Interviewer: The target is an NlpC/P60 domain-containing protein from Ligilactobacillus equi: MDTASLLAYAQNFIGTPYQWGGSTPAGFDCSGFTQYVFSHFGKNIGRTTYQQQYAGTRISVDQAQPGDLLFWGDSPYHVAIYLGNGQYISAPTYGQTVSIQSMAYYYPSFAVRVN

The starting design is an 89-residue minibinder: GEEEEEGEEGEELEKEIKEAIEMILYLVDEIAKNGAAALLRLYFAMMDRFHKYAARNRAKARRILRERLREDGLSEDQRAELKELLFQV

In silico complex, binder last:
């Protein structure tokens, strides 16, 4: 899987509204967004944030690389795609759209490198 | 005794869960209105706090969420947020 292509694809969805239960470009929730992006590259990471934590190898945040999934919470409740340089792309919450955010404002709990 | 202490601990936990929920609901509406990135940090901090307290007694957290969901006066975004929290717990 080409990481640069994955990240470019993910960024095509900037501006897509947040929608709970959403898993298409009509609207995404956090795990629906990550599922949609990774499925384009043949990776089935699961539908829910809980399932996606098991889609690969658990890694500490300081070892995360672009293309890794980032998770918040020990039993995770939020997931994003790491872009590198302390930035990630996610579908954040109601009233917001898929956008790039900084870990300086909301530091994740762990990362997963998708198999 | 311990039953009284457990009752007081249960009341404290319930209070903390309710307070976190109310702040989350307030922030959901404010973020929807203003779109301010700074409010997202506080929203996610309260999400983290809610989930830490909920993990101590998931049945209590689920009951509180269901009771709140039955109340009038919730915006569409607030109602959706409560449903999502209930799914996550």

Where do they meet?

Designer: At an aromatic-rich site made mostly of target loops. Binder helix 1 lies against target Y94 and Q96, helix 2 covers target Y77, H78, P92, T93, Y105 and Y106, and helix 4 reaches target Y18, W20, T48, Y77 and Y94. All structures and binding effects here are computed predictions, not measurements.

Interviewer: Binder D77, in helix 4, rests against target Y94. Does D77Y make a better binder?

Designer: Yes, it is predicted to, and it becomes the parent sequence. The tyrosine still meets target Y94, and a ring may suit that aromatic neighbour better than a carboxylate. Binder A32 also gains contact with target Y94, and binder F44 forms a backbone hydrogen bond to target Y77.

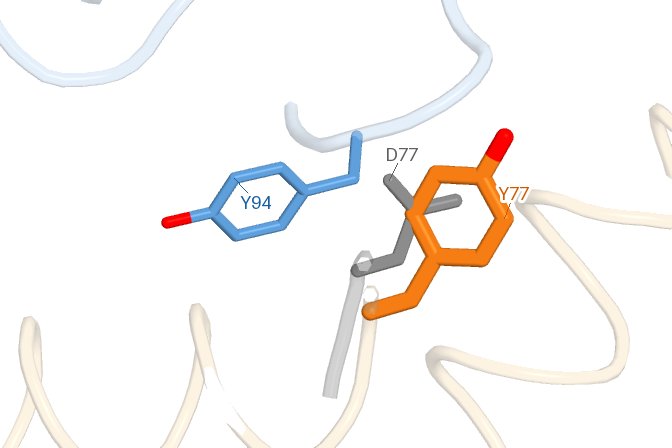
D77Y beside target Y94, with the old side chain gray, the new one orange and target residues blue. Only one of the repeated predictions is pictured each time, with dashes for its possible hydrogen bonds; the description keeps to bonds found in a majority of the models.

Interviewer: In helix 2, binder L40 touches target Q96, while F44 sits against target H78, P92 and Y106. Is L40E+F44H an improvement?

Designer: No, the prediction is a large step backward. No reliable pose emerges, so I can't describe new contacts. Making these hydrophobic side chains polar probably spoils the packing, but neither mutation can be blamed separately.

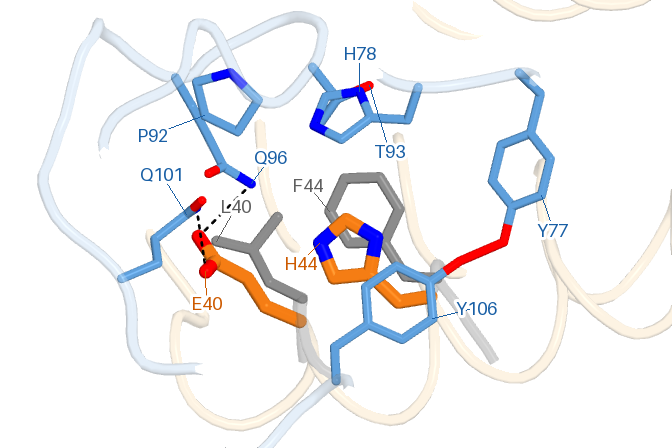
L40E+F44H with target Y77, H78, P92, T93, Q96, Q101 and Y106.

Interviewer: Binder E84, in helix 4, hydrogen-bonds to target Y18 and Y94 and leans on target W20. Does E84Q improve affinity?

Designer: Yes, predicted affinity improves, and the mutation is carried forward. Glutamine keeps the same partners, so a neutral amide may simply be easier to bury among these rings than a charge. Binder Q88 regains a hydrogen bond to the backbone of target Y77, while binder F44 loses its bond to that residue.

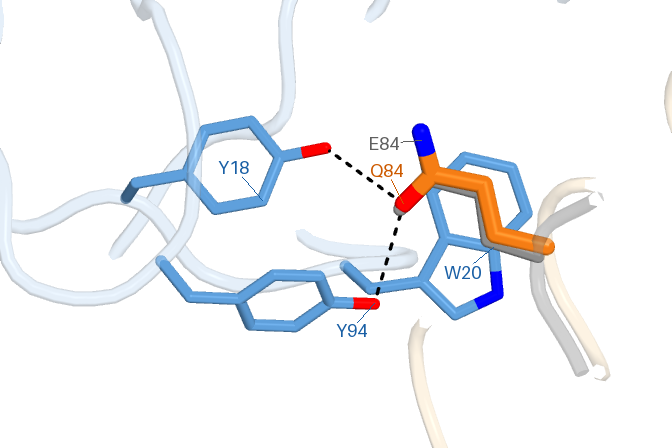
E84Q among target Y18, W20 and Y94.

Interviewer: The backbone of binder D48, in helix 2, hydrogen-bonds to target Y77, and binder E81, in helix 4, contacts target Y94. Would D48A+E81W be worth keeping?

Designer: No, modelled binding declines sharply. The alanine only grazes target Y77, while the tryptophan still meets target Y94. The lost bond or the added bulk could be responsible; this design doesn't separate them.

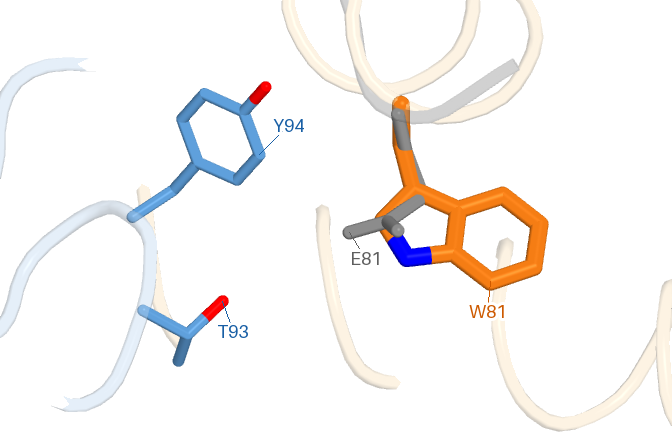
E81W with target T93 and Y94.

Interviewer: Binder I31, in helix 1, lies against target Q96. Should I expect a boost from I31L?

Designer: No, expect a decline. Leucine keeps that contact and adds a backbone hydrogen bond to it, but binder A32 leaves target Y94, and binder L40 shifts from target Q96 to P92. Isoleucine's shape may seat this region better.

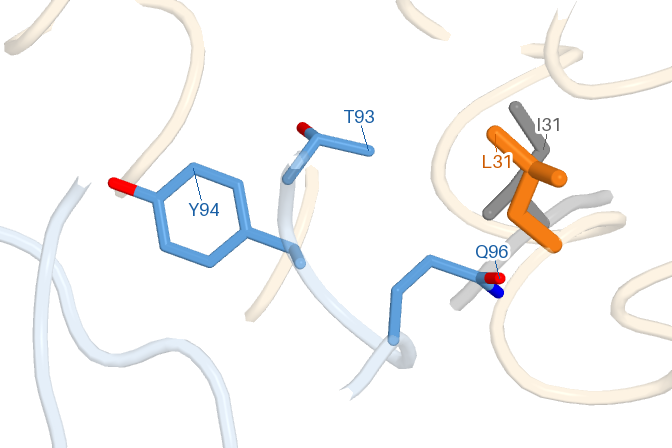
I31L with target T93, Y94 and Q96.

Interviewer: At that same contact with target Q96, does I31R make a better binder than the parent sequence?

Designer: No, it is predicted to be far poorer. Arginine finds no stable partner on the target, and binder V28 loses target Y94. A long, charged side chain seems a poor substitute for compact hydrophobic packing.

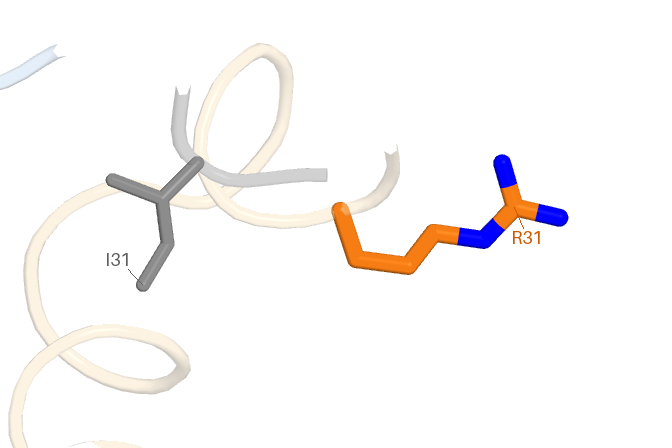
I31R, with the old binder laid onto the new pose and no target residue near enough to draw.

Interviewer: Binder F87, in helix 4, packs against target W20. Is F87S an improvement?

Designer: No, the computed result is a step backward. Serine hardly reaches that tryptophan, probably because it lacks the ring's broad surface.

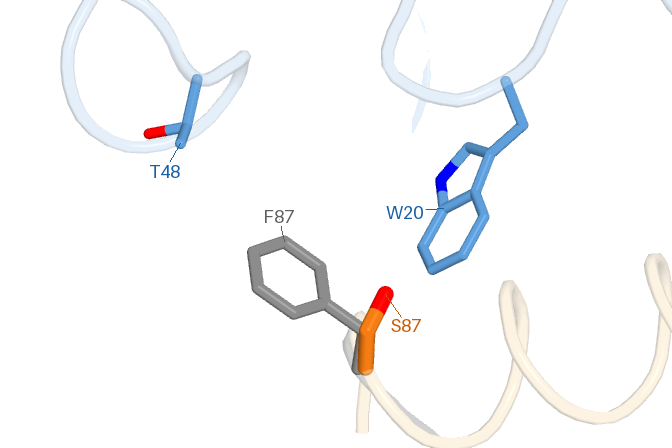
F87S with target W20 and T48.

Interviewer: Binder R41, in helix 2, touches target Y105, and binder E81 touches target Y94. Does R41G+E81M improve affinity?

Designer: Yes, predicted affinity rises, and both mutations join the parent sequence. Glycine only brushes target Y105 and Y106, while methionine stays against target Y94. Binder A45 gains contact with target Y106, binder D48 packs against target Y77, and binder F44 recovers its backbone bond there. Binder L40 and F44 lose target Q96 and P92, respectively. Helix 2 may settle differently, or flexible, nonpolar methionine may suit the tyrosine ring, but neither mutation earns the credit alone.

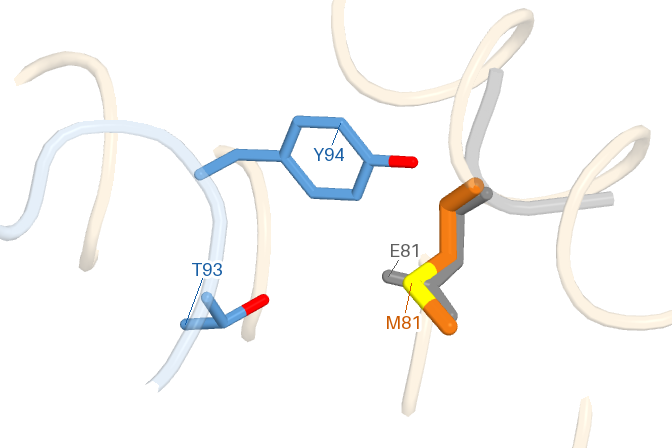
E81M with target T93 and Y94.

Interviewer: Binder Q84 hydrogen-bonds to target Y18 and Y94 and rests on target W20. Would Q84W be worth keeping?

Designer: No, modelled binding falls steeply. Tryptophan touches target W20 and Y77 but gives up those hydrogen bonds. Binder A80 and Q88 also lose their bonds to target Y94 and Y77, respectively. A bulky ring apparently disrupts this polar network.

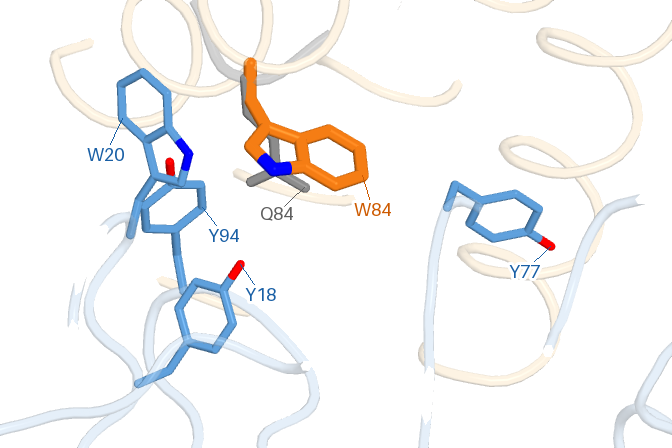
Q84W with target Y18, W20, Y77 and Y94.

Interviewer: Binder A32, in helix 1, contacts target Y94. Should I expect a boost from A32G?

Designer: No, expect essentially no change, so the parent sequence stays. Glycine just skims target Y94 and G95, while binder Y77 gains contact with target G95. The alanine methyl seems dispensable.

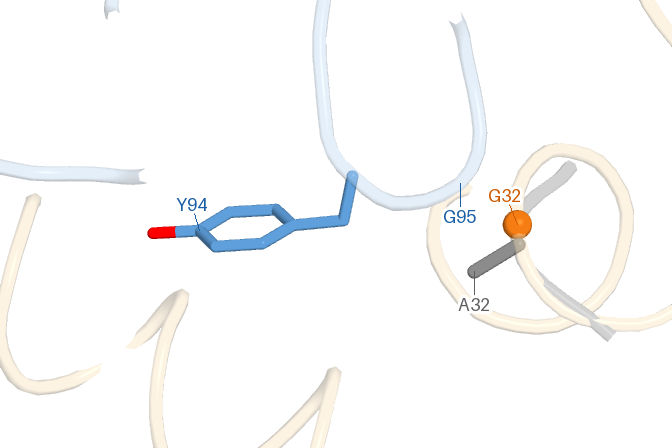
A32G with target Y94 and G95.

Interviewer: Binder G35, in a loop, only grazes target Q96. Does G35P make a better binder?

Designer: No, the two are predicted to be on par, and glycine stays. Proline is similarly peripheral. Binder A37 picks up target Y105 and binder L40 picks up target P92 and Q101, while binder A32 loses target Y94, with no evident net benefit.

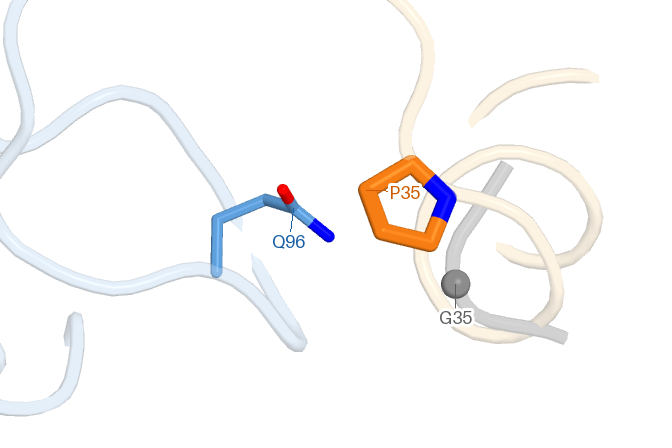
G35P near target Q96.

Interviewer: Back at binder Q84, with its bonds to target Y18 and Y94, is Q84V an improvement?

Designer: No, it's a predicted step backward. Valine lies against target W20 and Y94, but its side chain cannot hydrogen-bond, and binder A80 loses its backbone bond to target Y94. Added packing by binder L40 and F44 around target P92 apparently doesn't compensate.

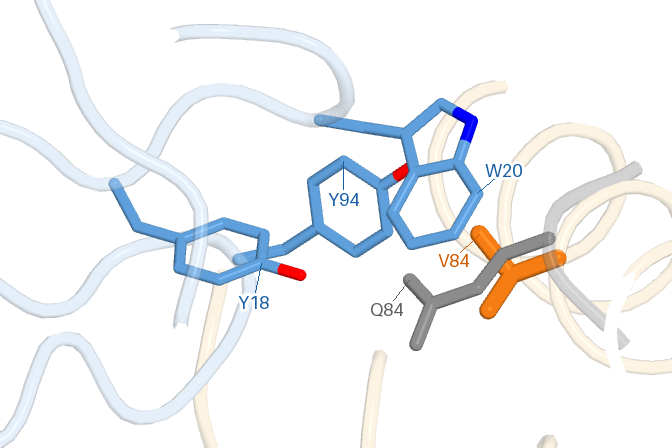
Q84V among target Y18, W20 and Y94.

Interviewer: Binder R58, in helix 3, has only a glancing contact with target S75. Does R58E improve affinity?

Designer: No, computed affinity holds steady, and the mutation isn't kept. Glutamate makes no lasting target contact, though binder F44 regains target P92. This position is probably too far out for its charge to matter much.

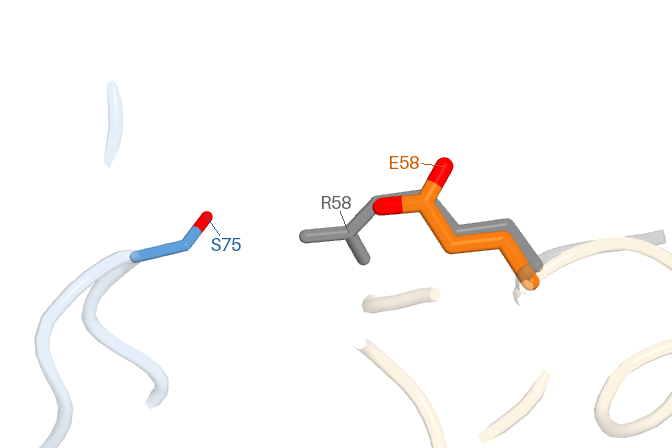
R58E near target S75.

Interviewer: Q84I replaces the binder glutamine that links target Y18 and Y94 beside W20. Would it be worth keeping?

Designer: No, predicted binding declines greatly. Isoleucine retains only target W20, while binder A80 loses its bond to target Y94 and binder M81 its packing there. The missing hydrogen bonds likely hurt again, and that further loss may explain a larger drop than with valine.

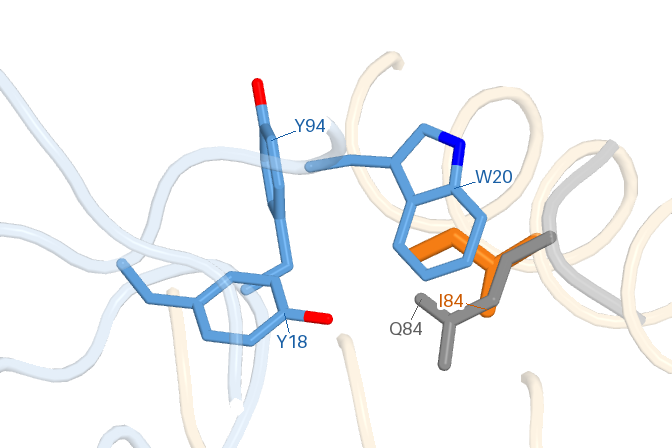
Q84I among target Y18, W20 and Y94.

Interviewer: Binder F87 now touches target W20 and T48. Should I expect a boost from F87L?

Designer: No, expect weaker binding. Leucine keeps target W20 but loses T48. Together with serine, this suggests that the ring's size and shape matter beyond hydrophobicity alone.

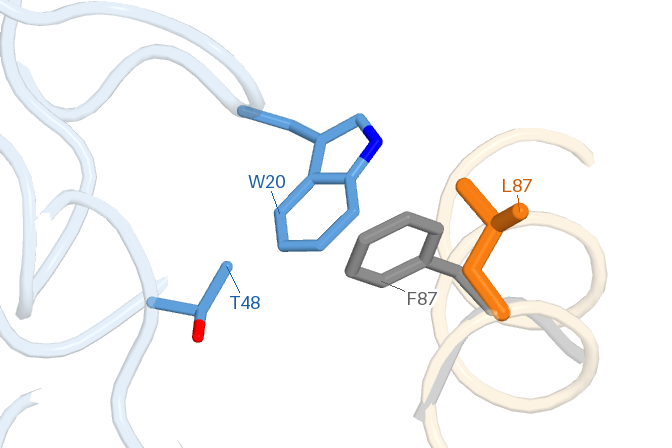
F87L with target W20 and T48.

Interviewer: Binder A37, in helix 2, scarcely reaches target Q96. Does A37V make a better binder?

Designer: No, the predictions put them level, so alanine stays. Valine's contact is just as faint, which suggests its extra bulk has little to press against.

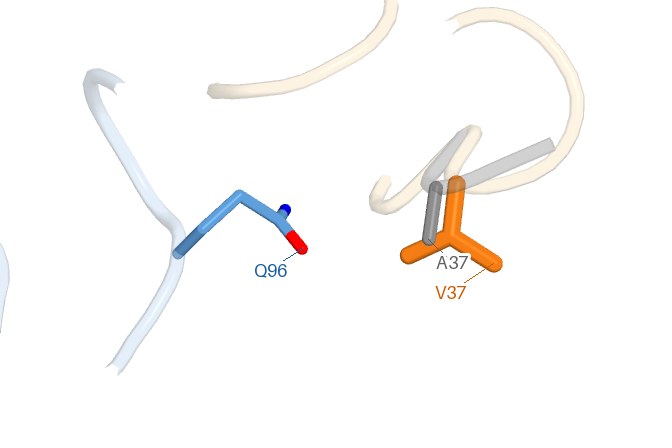
A37V near target Q96.

Interviewer: Which design is best overall?

Designer: R41G+D77Y+E81M+E84Q, which has a confidently modelled interface and is predicted to bind far better than the start: GEEEEEGEEGEELEKEIKEAIEMILYLVDEIAKNGAAALLGLYFAMMDRFHKYAARNRAKARRILRERLREDGLSEYQRAMLKQLLFQV

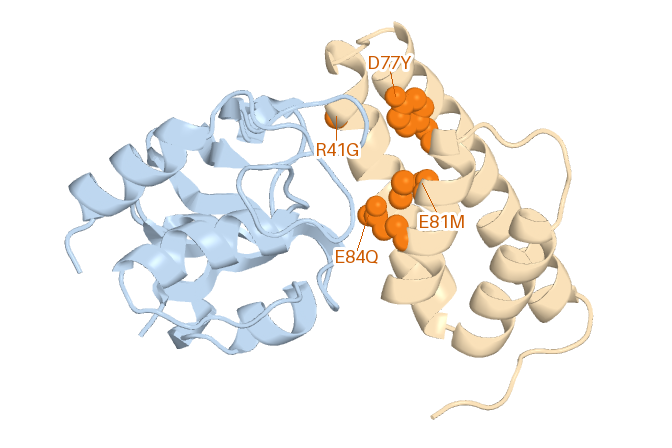
The whole final complex, with the target pale blue, the binder pale orange and side chains that differ from the start as orange spheres.

Interviewer: So what does this target want from a binder?

Designer: The predictions favor uncharged packing around target Y94, including tyrosine at binder position 77 and methionine at 81, the latter supported only together with R41G. At binder 84 they favor a neutral amide that bonds to target Y18 and Y94. They also prefer phenylalanine at binder 87 against target W20, and isoleucine at binder 31 against target Q96.

Helix 2 supplies much of the remaining modelled interface: binder Y43 bonds to target T93, binder F44 covers target H78 and Y106, and binder M47, D48 and H51 gather around target Y77. Binder positions 32, 35, 37 and 58 tolerate the mutations tried, without gain.

On the binder, the predictions argue against hydrophobic replacements at 84, smaller side chains at 87, leucine or especially arginine at 31, and the pairs L40E+F44H and D48A+E81W. Even at this aromatic site, they favor keeping well-placed hydrogen bonds over trading them for more hydrophobic surface.